The target is a bacterial cyclic nucleotide-binding domain-containing protein.

Target sequence: MLMEEIELFKDLSPEFMNEVSSICREESYRKDQILFKRGDIAENLYILVEGCVSLFIRNGGSLNFTLEKPGRVFGWSSLVEPKRYTVTAECYEETKAIRIDTTRLEHVFDKHPREAYRIMKRLAGVVGQRLANCYEENVRSHAEGGKPSYG

Starting minibinder sequence: MEKKKDKKDPEKTAEELEEQLEKLQKKLKEFKKRIEESDSDKEKIKLLKEMLIIQEMMEFVLEDPEKSELIIQSNNKK

All structures and binding outcomes described here are computed predictions, not measurements.

The first variant combines L48F and S68Y, and it scores far below its parent, the starting design. In the parent, Leu48 of the binder's second helix packs against target Tyr117, Met120 and Lys121, while Ser68 of the third helix hydrogen-bonds to target Asn138. The variant yields no reliable bound structure. Either aromatic ring could crowd its site, but the two effects cannot be separated here.

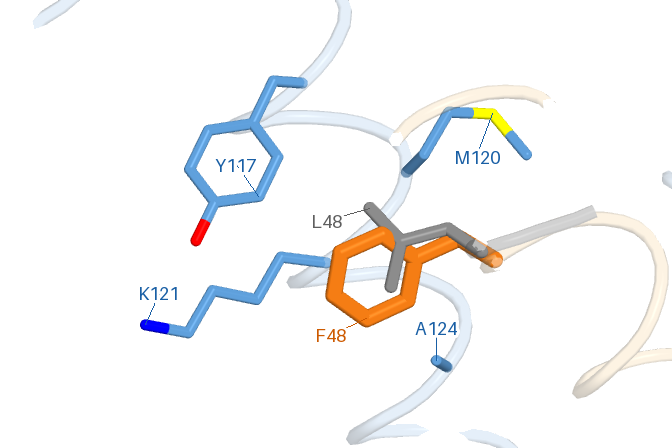
L48F beside target Tyr117, Met120, Lys121 and Ala124, with the old side chain in gray, the new one in orange and target residues in blue. In every panel, a dashed line is a polar contact in that particular model; the text counts only contacts that most of the models share.

With I45D and I53F, the design again scores far below the parent and cannot be placed confidently on the target. Both isoleucines lie on the second helix, Ile45 against target Ala116, Tyr117 and Met120, and Ile53 against target Val80. Aspartate brings a charge to a largely nonpolar patch, which is probably costly, and phenylalanine may be too bulky beside the valine.

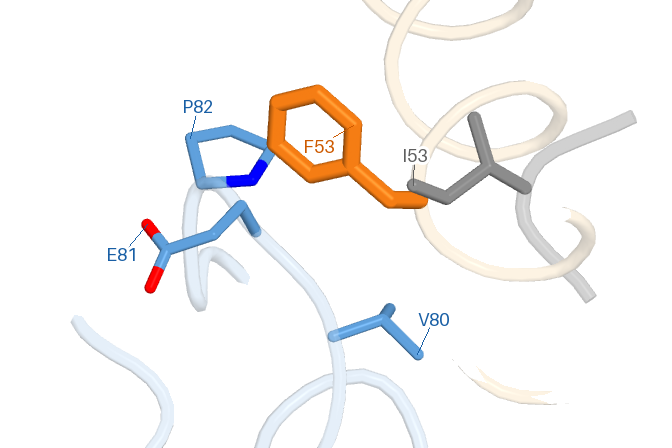
I53F, overlaid on the parent's pose, with target Val80, Glu81 and Pro82.

The pair K44I and F60Y also scores far below the parent. The binder's Lys44 normally rests on target Tyr117, and its Phe60 on target Ile57 and Thr86. Isoleucine lacks the reach and charge of lysine, while tyrosine adds a hydroxyl to the ring at 60. With no dependable model of the complex, it is unclear which change matters.

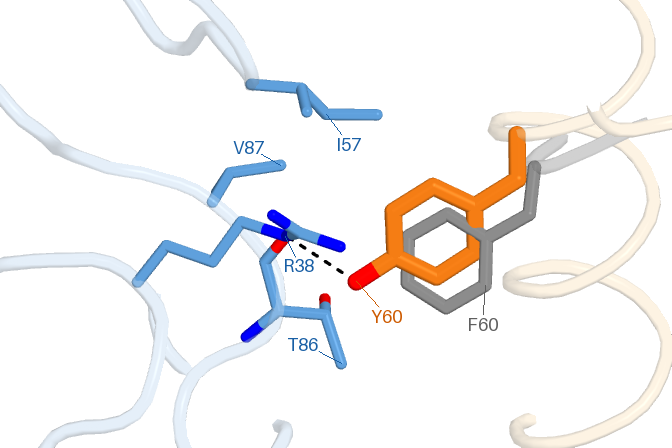
F60Y with target Arg38, Ile57, Thr86 and Val87.

A variant carrying I53L and E59Q scores below the parent. Leucine at 53 still touches target Val80. Neutral Gln59, however, gives up the glutamate's salt bridge to target Arg130 and its packing on Leu131, meeting target Leu63 instead. Elsewhere, binder Lys49 leaves target Val80 and binder Glu56 loses its hydrogen bond to target Thr86. A new salt bridge from binder Glu63 to target Arg58 apparently does not repay these losses.

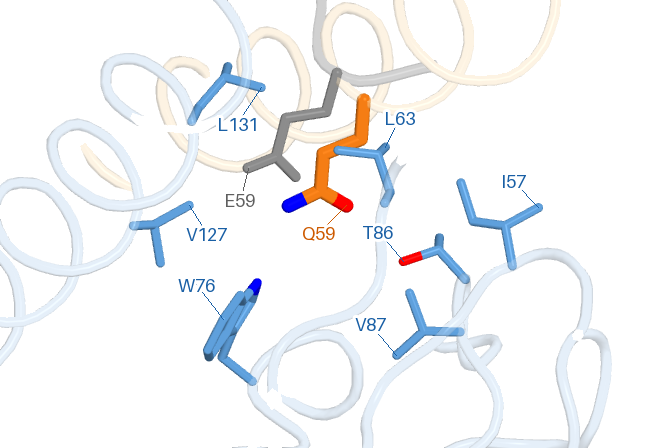
E59Q among target residues including Leu63, Trp76, Val127 and Leu131.

Introducing E59F and E63A gives a design that scores above the parent. Phe59 also forfeits the salt bridge, but its ring packs against target Leu63, Leu131 and Cys134. Ala63, a turn further along the second helix, keeps the contact with target Leu63 and adds Cys134. Binder Leu62 now reaches target Leu131, although Gln55 slips off it. Nonpolar side chains seem to suit this hydrophobic patch better than two carboxylates do, and both mutations are carried into the new parent.

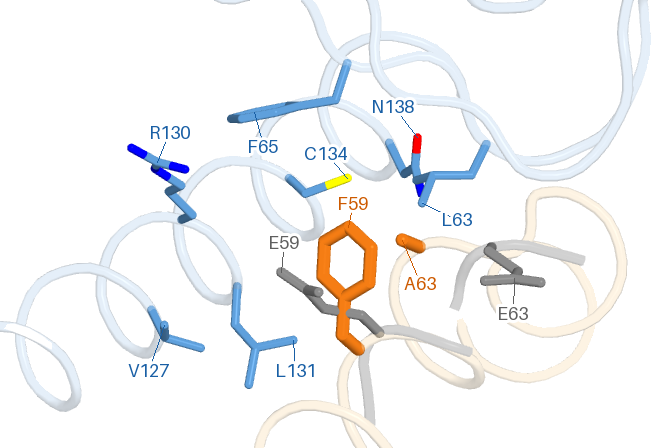
E59F and E63A with target Leu63, Phe65, Arg130, Leu131 and Cys134.

The K44F and L52Y variant scores far below this parent and has no credible docked arrangement. Leu52 sits in a hydrophobic pocket formed by target Val80, Leu123, Ala124 and Val127, where a longer, hydroxyl-tipped ring is probably hard to fit. The loss of Lys44 beside target Tyr117 may contribute too, since both hydrophobic replacements for it have appeared in poorly scoring variants.

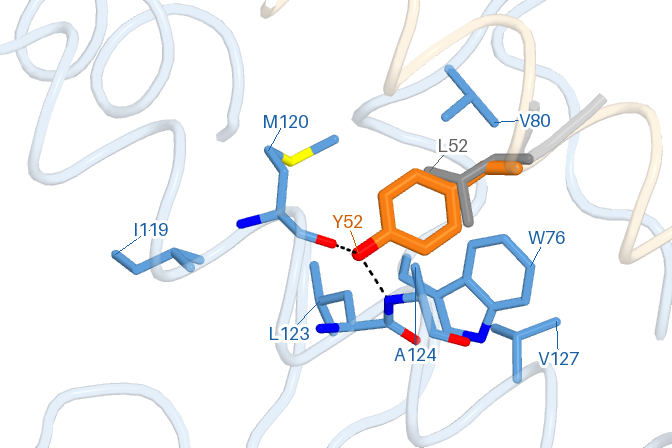
L52Y with target Trp76, Val80, Leu123, Ala124 and Val127.

Together, I35W and I72L score far below the parent. On the first helix, Trp35 retains the isoleucine's contact with target Tyr117 and extends to Lys121. On the third, Leu72 fails to hold the contacts that Ile72 makes with target Val139 and His142. Binder Asp41 also stops packing on target Arg114 and Tyr117, and Lys42 leaves target Pro113. The large indole may be displacing that end of the second helix, though its effect is not isolated.

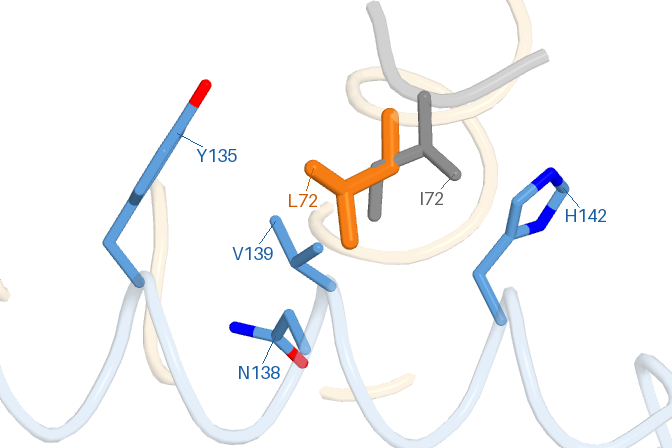
I72L with target Tyr135, Asn138, Val139 and His142.

D41W with K42N scores about level with the parent, which is retained. Near the start of the second helix, Trp41 meets the same target residues as the aspartate, namely Pro113, Arg114 and Tyr117, while the shorter Asn42 only grazes Pro113. Some packing is lost at binder positions 45, 59 and 63. The extra bulk at 41 thus recruits no new partner.

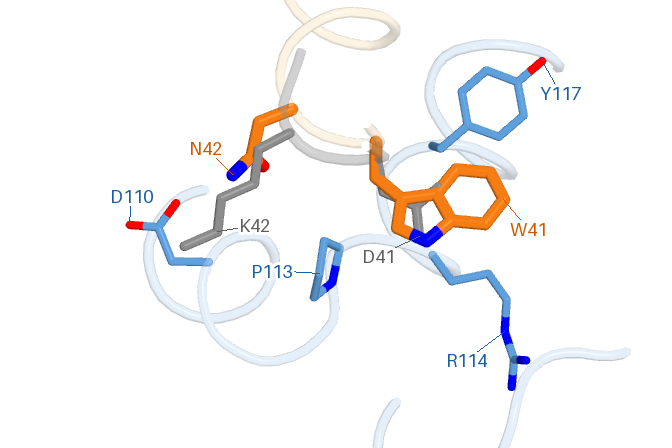
D41W and K42N with target Asp110, Pro113, Arg114 and Tyr117.

The combination of S68Y and Q73A likewise scores on a par with the parent and is not kept. Ser68 touches target Asn138 and Gln73 touches target His142, but neither replacement makes a lasting contact, suggesting that these third-helix interactions contribute little. Because Tyr68 is tolerated here, L48F becomes the likelier cause of the first variant's decline, although the parent and the partner mutation differ.

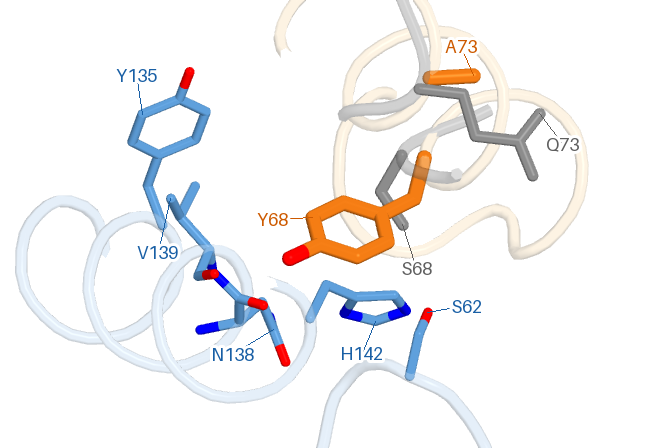
S68Y and Q73A, with the parent laid onto the variant's pose, near target Asn138, Val139 and His142.

L52A and F59G produce a variant that scores far below the parent, with no trustworthy binding pose. Alanine can fill little of the leucine's pocket among target Val80, Leu123, Ala124 and Val127. Glycine removes the ring that covers target Leu63, Leu131 and Cys134, and it also tends to destabilize helices. The pair probably strips away two hydrophobic anchors at once.

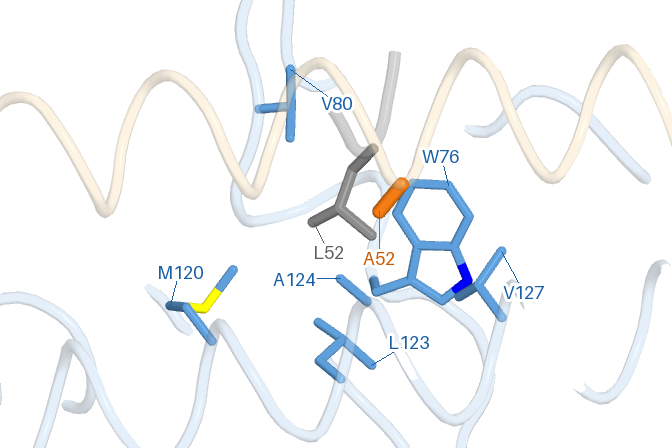
L52A with target Val80, Met120, Leu123, Ala124 and Val127.

When L48K is paired with S68I, the design scores far below the parent and its placement is again uncertain. Lysine puts a positive charge where leucine packs on target Tyr117, Met120 and the similarly charged Lys121. Isoleucine at 68 replaces a serine contact with target Asn138 that already looks dispensable. Position 48 is therefore the stronger suspect, and it seems to need both the size and the nonpolar character of leucine.

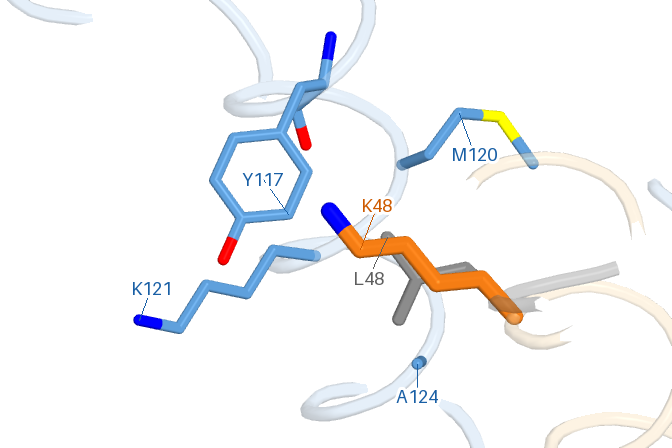
L48K, overlaid on the parent's pose, with target Tyr117, Met120, Lys121 and Ala124.

The variant with K49Y and I71L scores far below the parent. Lys49 lays its aliphatic stem on target Val80 and Met120 and forms a salt bridge with target Glu106. Tyr49 keeps Met120 and trades Val80 for Leu79, but offers Glu106 only a neutral hydrogen bond. Binder Asp41, Lys42 and Ile45 each lose some packing as well, despite a few gains elsewhere. Since position 71 hardly touches the target with either side chain, the lost charge pair is the more plausible explanation.

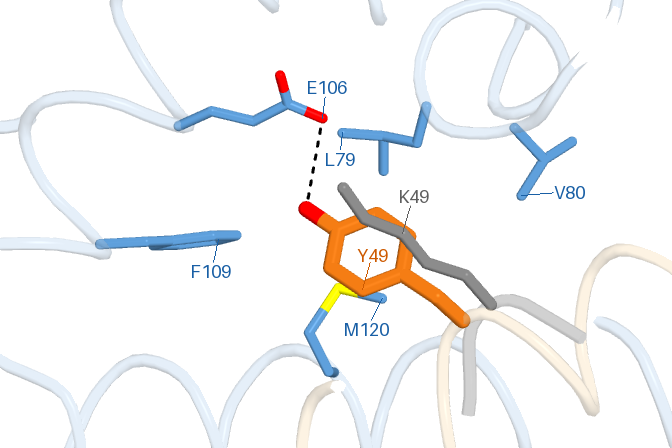
K49Y with target Leu79, Val80, Glu106, Phe109 and Met120.

Making Q55H and E56D leaves the design scoring roughly even with the parent, so neither is adopted. In the middle of the second helix, His55 loses the glutamine's hydrogen bond to the backbone of target Ala124, but stays on Val127 and adds Gly128. Asp56, though shorter than glutamate, preserves both the hydrogen bond and the packing with target Thr86. These positions appear to accept related polar side chains.

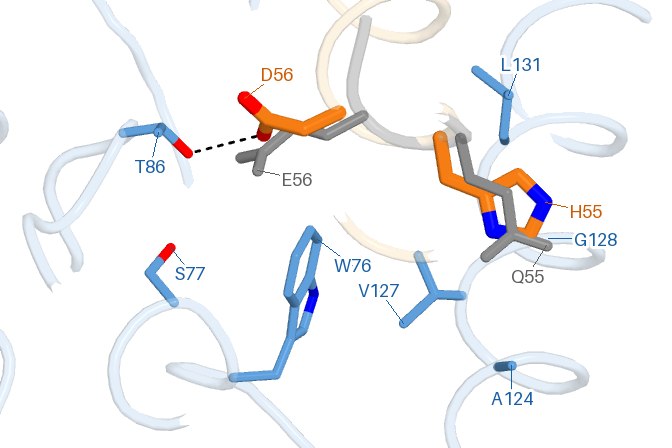
Q55H and E56D with target Thr86, Ala124, Val127 and Gly128.

E69Q and I72Q score much the same as the parent, which again stays. Gln69 turns a marginal contact with target His142 into packing and a hydrogen bond, while Gln72 keeps His142 but releases target Val139. The gain and loss may cancel, or the third helix may simply matter little. The latter reading would point to I35W, more than I72L, as the cause of that earlier drop.

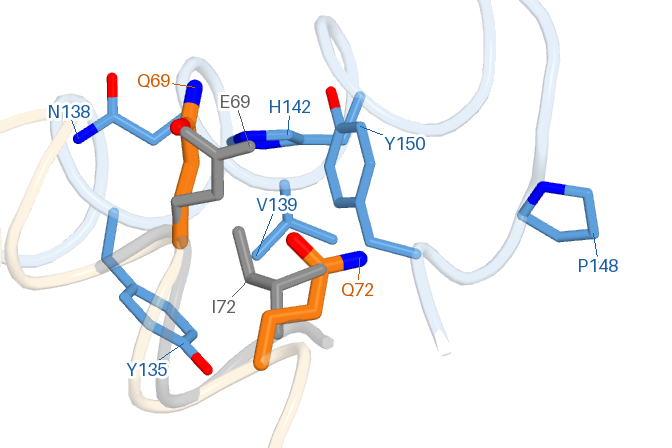
E69Q and I72Q with target Tyr135, Asn138, Val139 and His142.

With F60E and E66N, the variant scores above the parent. Glu60 exchanges the phenylalanine's packing on target Ile57 and Thr86 for a salt bridge with target Arg38. Binder Glu56 shifts its hydrogen bonding from target Thr86 to Trp76 and Ser77, and Gln55 regains target Leu131 as Leu62 leaves it. Position 66, in a loop, makes no persistent target contact before or after. The new charge pair is the likeliest source of the gain, although E66N is not tested separately. Both mutations pass into the new parent.

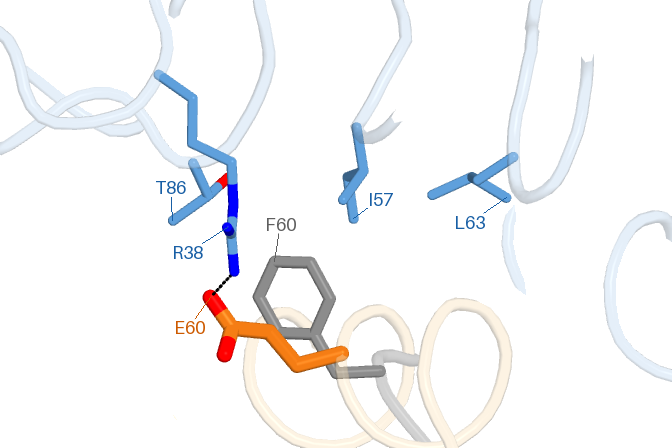
F60E with target Arg38, Ile57, Leu63 and Thr86.

The mutations F59L and A63M score about equal to the updated parent and are not carried forward. In that parent, Phe59 packs on target Phe65, Arg130, Leu131 and Cys134, of which leucine keeps only Leu131 and Cys134. Met63 stays on target Ile57 and reaches Val87 in place of Leu63. The longer side chain at 63 may make up for the smaller one at 59.

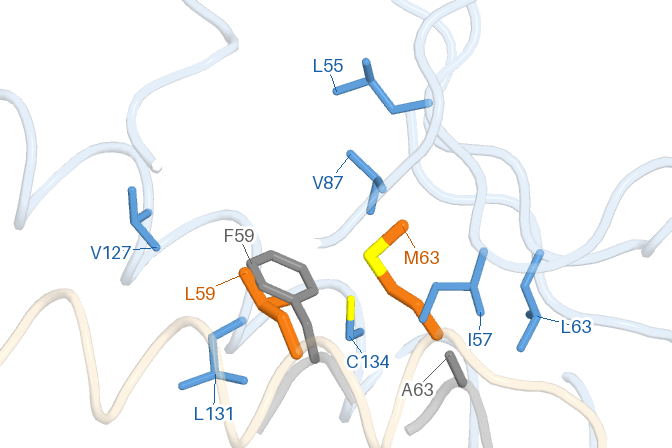
F59L and A63M with target Ile57, Leu63, Val87, Leu131 and Cys134.

A design bearing M58Q and F59I scores below the parent. Gln58 still lies on target Leu131, but is more polar than the methionine it replaces. Ile59 retains target Phe65 and Leu131 while losing Arg130 and Cys134, and binder Ala63 comes away from target Ile57 and Leu63. A beta-branched side chain may fit this site less well than phenylalanine or leucine, though the glutamine could share the responsibility.

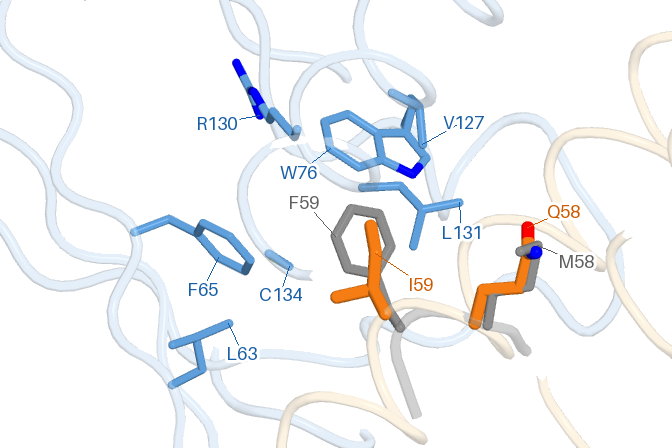
M58Q and F59I with target Phe65, Arg130, Leu131 and Cys134.

The best design overall carries E59F, E63A, F60E and E66N. It scores above the starting design, and its interface is predicted with confidence.

Final sequence: MEKKKDKKDPEKTAEELEEQLEKLQKKLKEFKKRIEESDSDKEKIKLLKEMLIIQEMMFEVLADPNKSELIIQSNNKK

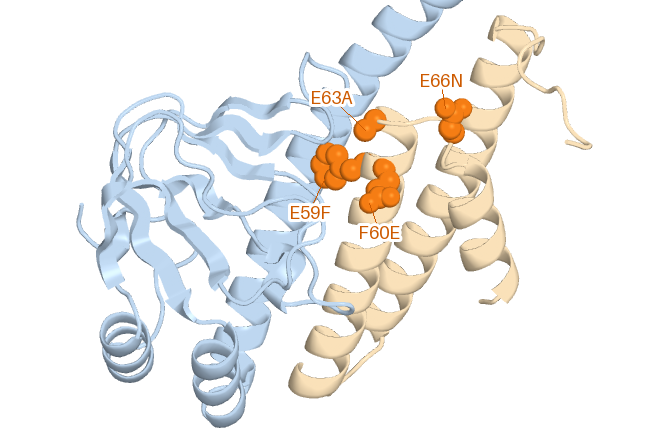
The final complex, with the target in pale blue, the binder in pale orange and side chains that differ from the start as orange spheres.

Against this target, the predictions favor an interface carried by the binder's second helix, with the caveat that every mutation is tested in a pair. They favor medium-sized aliphatic residues along one face: Ile45 and Leu48 beside target Tyr117, Leu52 in the pocket bounded by target Leu123, Ala124 and Val127, and Ile53 on target Val80. Further along, they favor a large hydrophobe at 59, where phenylalanine covers target Phe65, Leu131 and Cys134, supported by nonpolar residues at 58, 62 and 63.

Around this core, the preferred designs match the target's charges, with Lys49 facing target Glu106, Glu60 facing target Arg38 and Asp41 facing target Arg114, though the aspartate appears replaceable. Polar side chains suit 55 and 56, and the third helix offers little predicted gain. The changes to avoid, judging from the poorly scoring variants, are charges at 45 or 48, aromatic rings at 48, 49, 52 or 53, hydrophobic replacements for Lys44, tryptophan at 35, and truncation of the anchors at 52 and 59.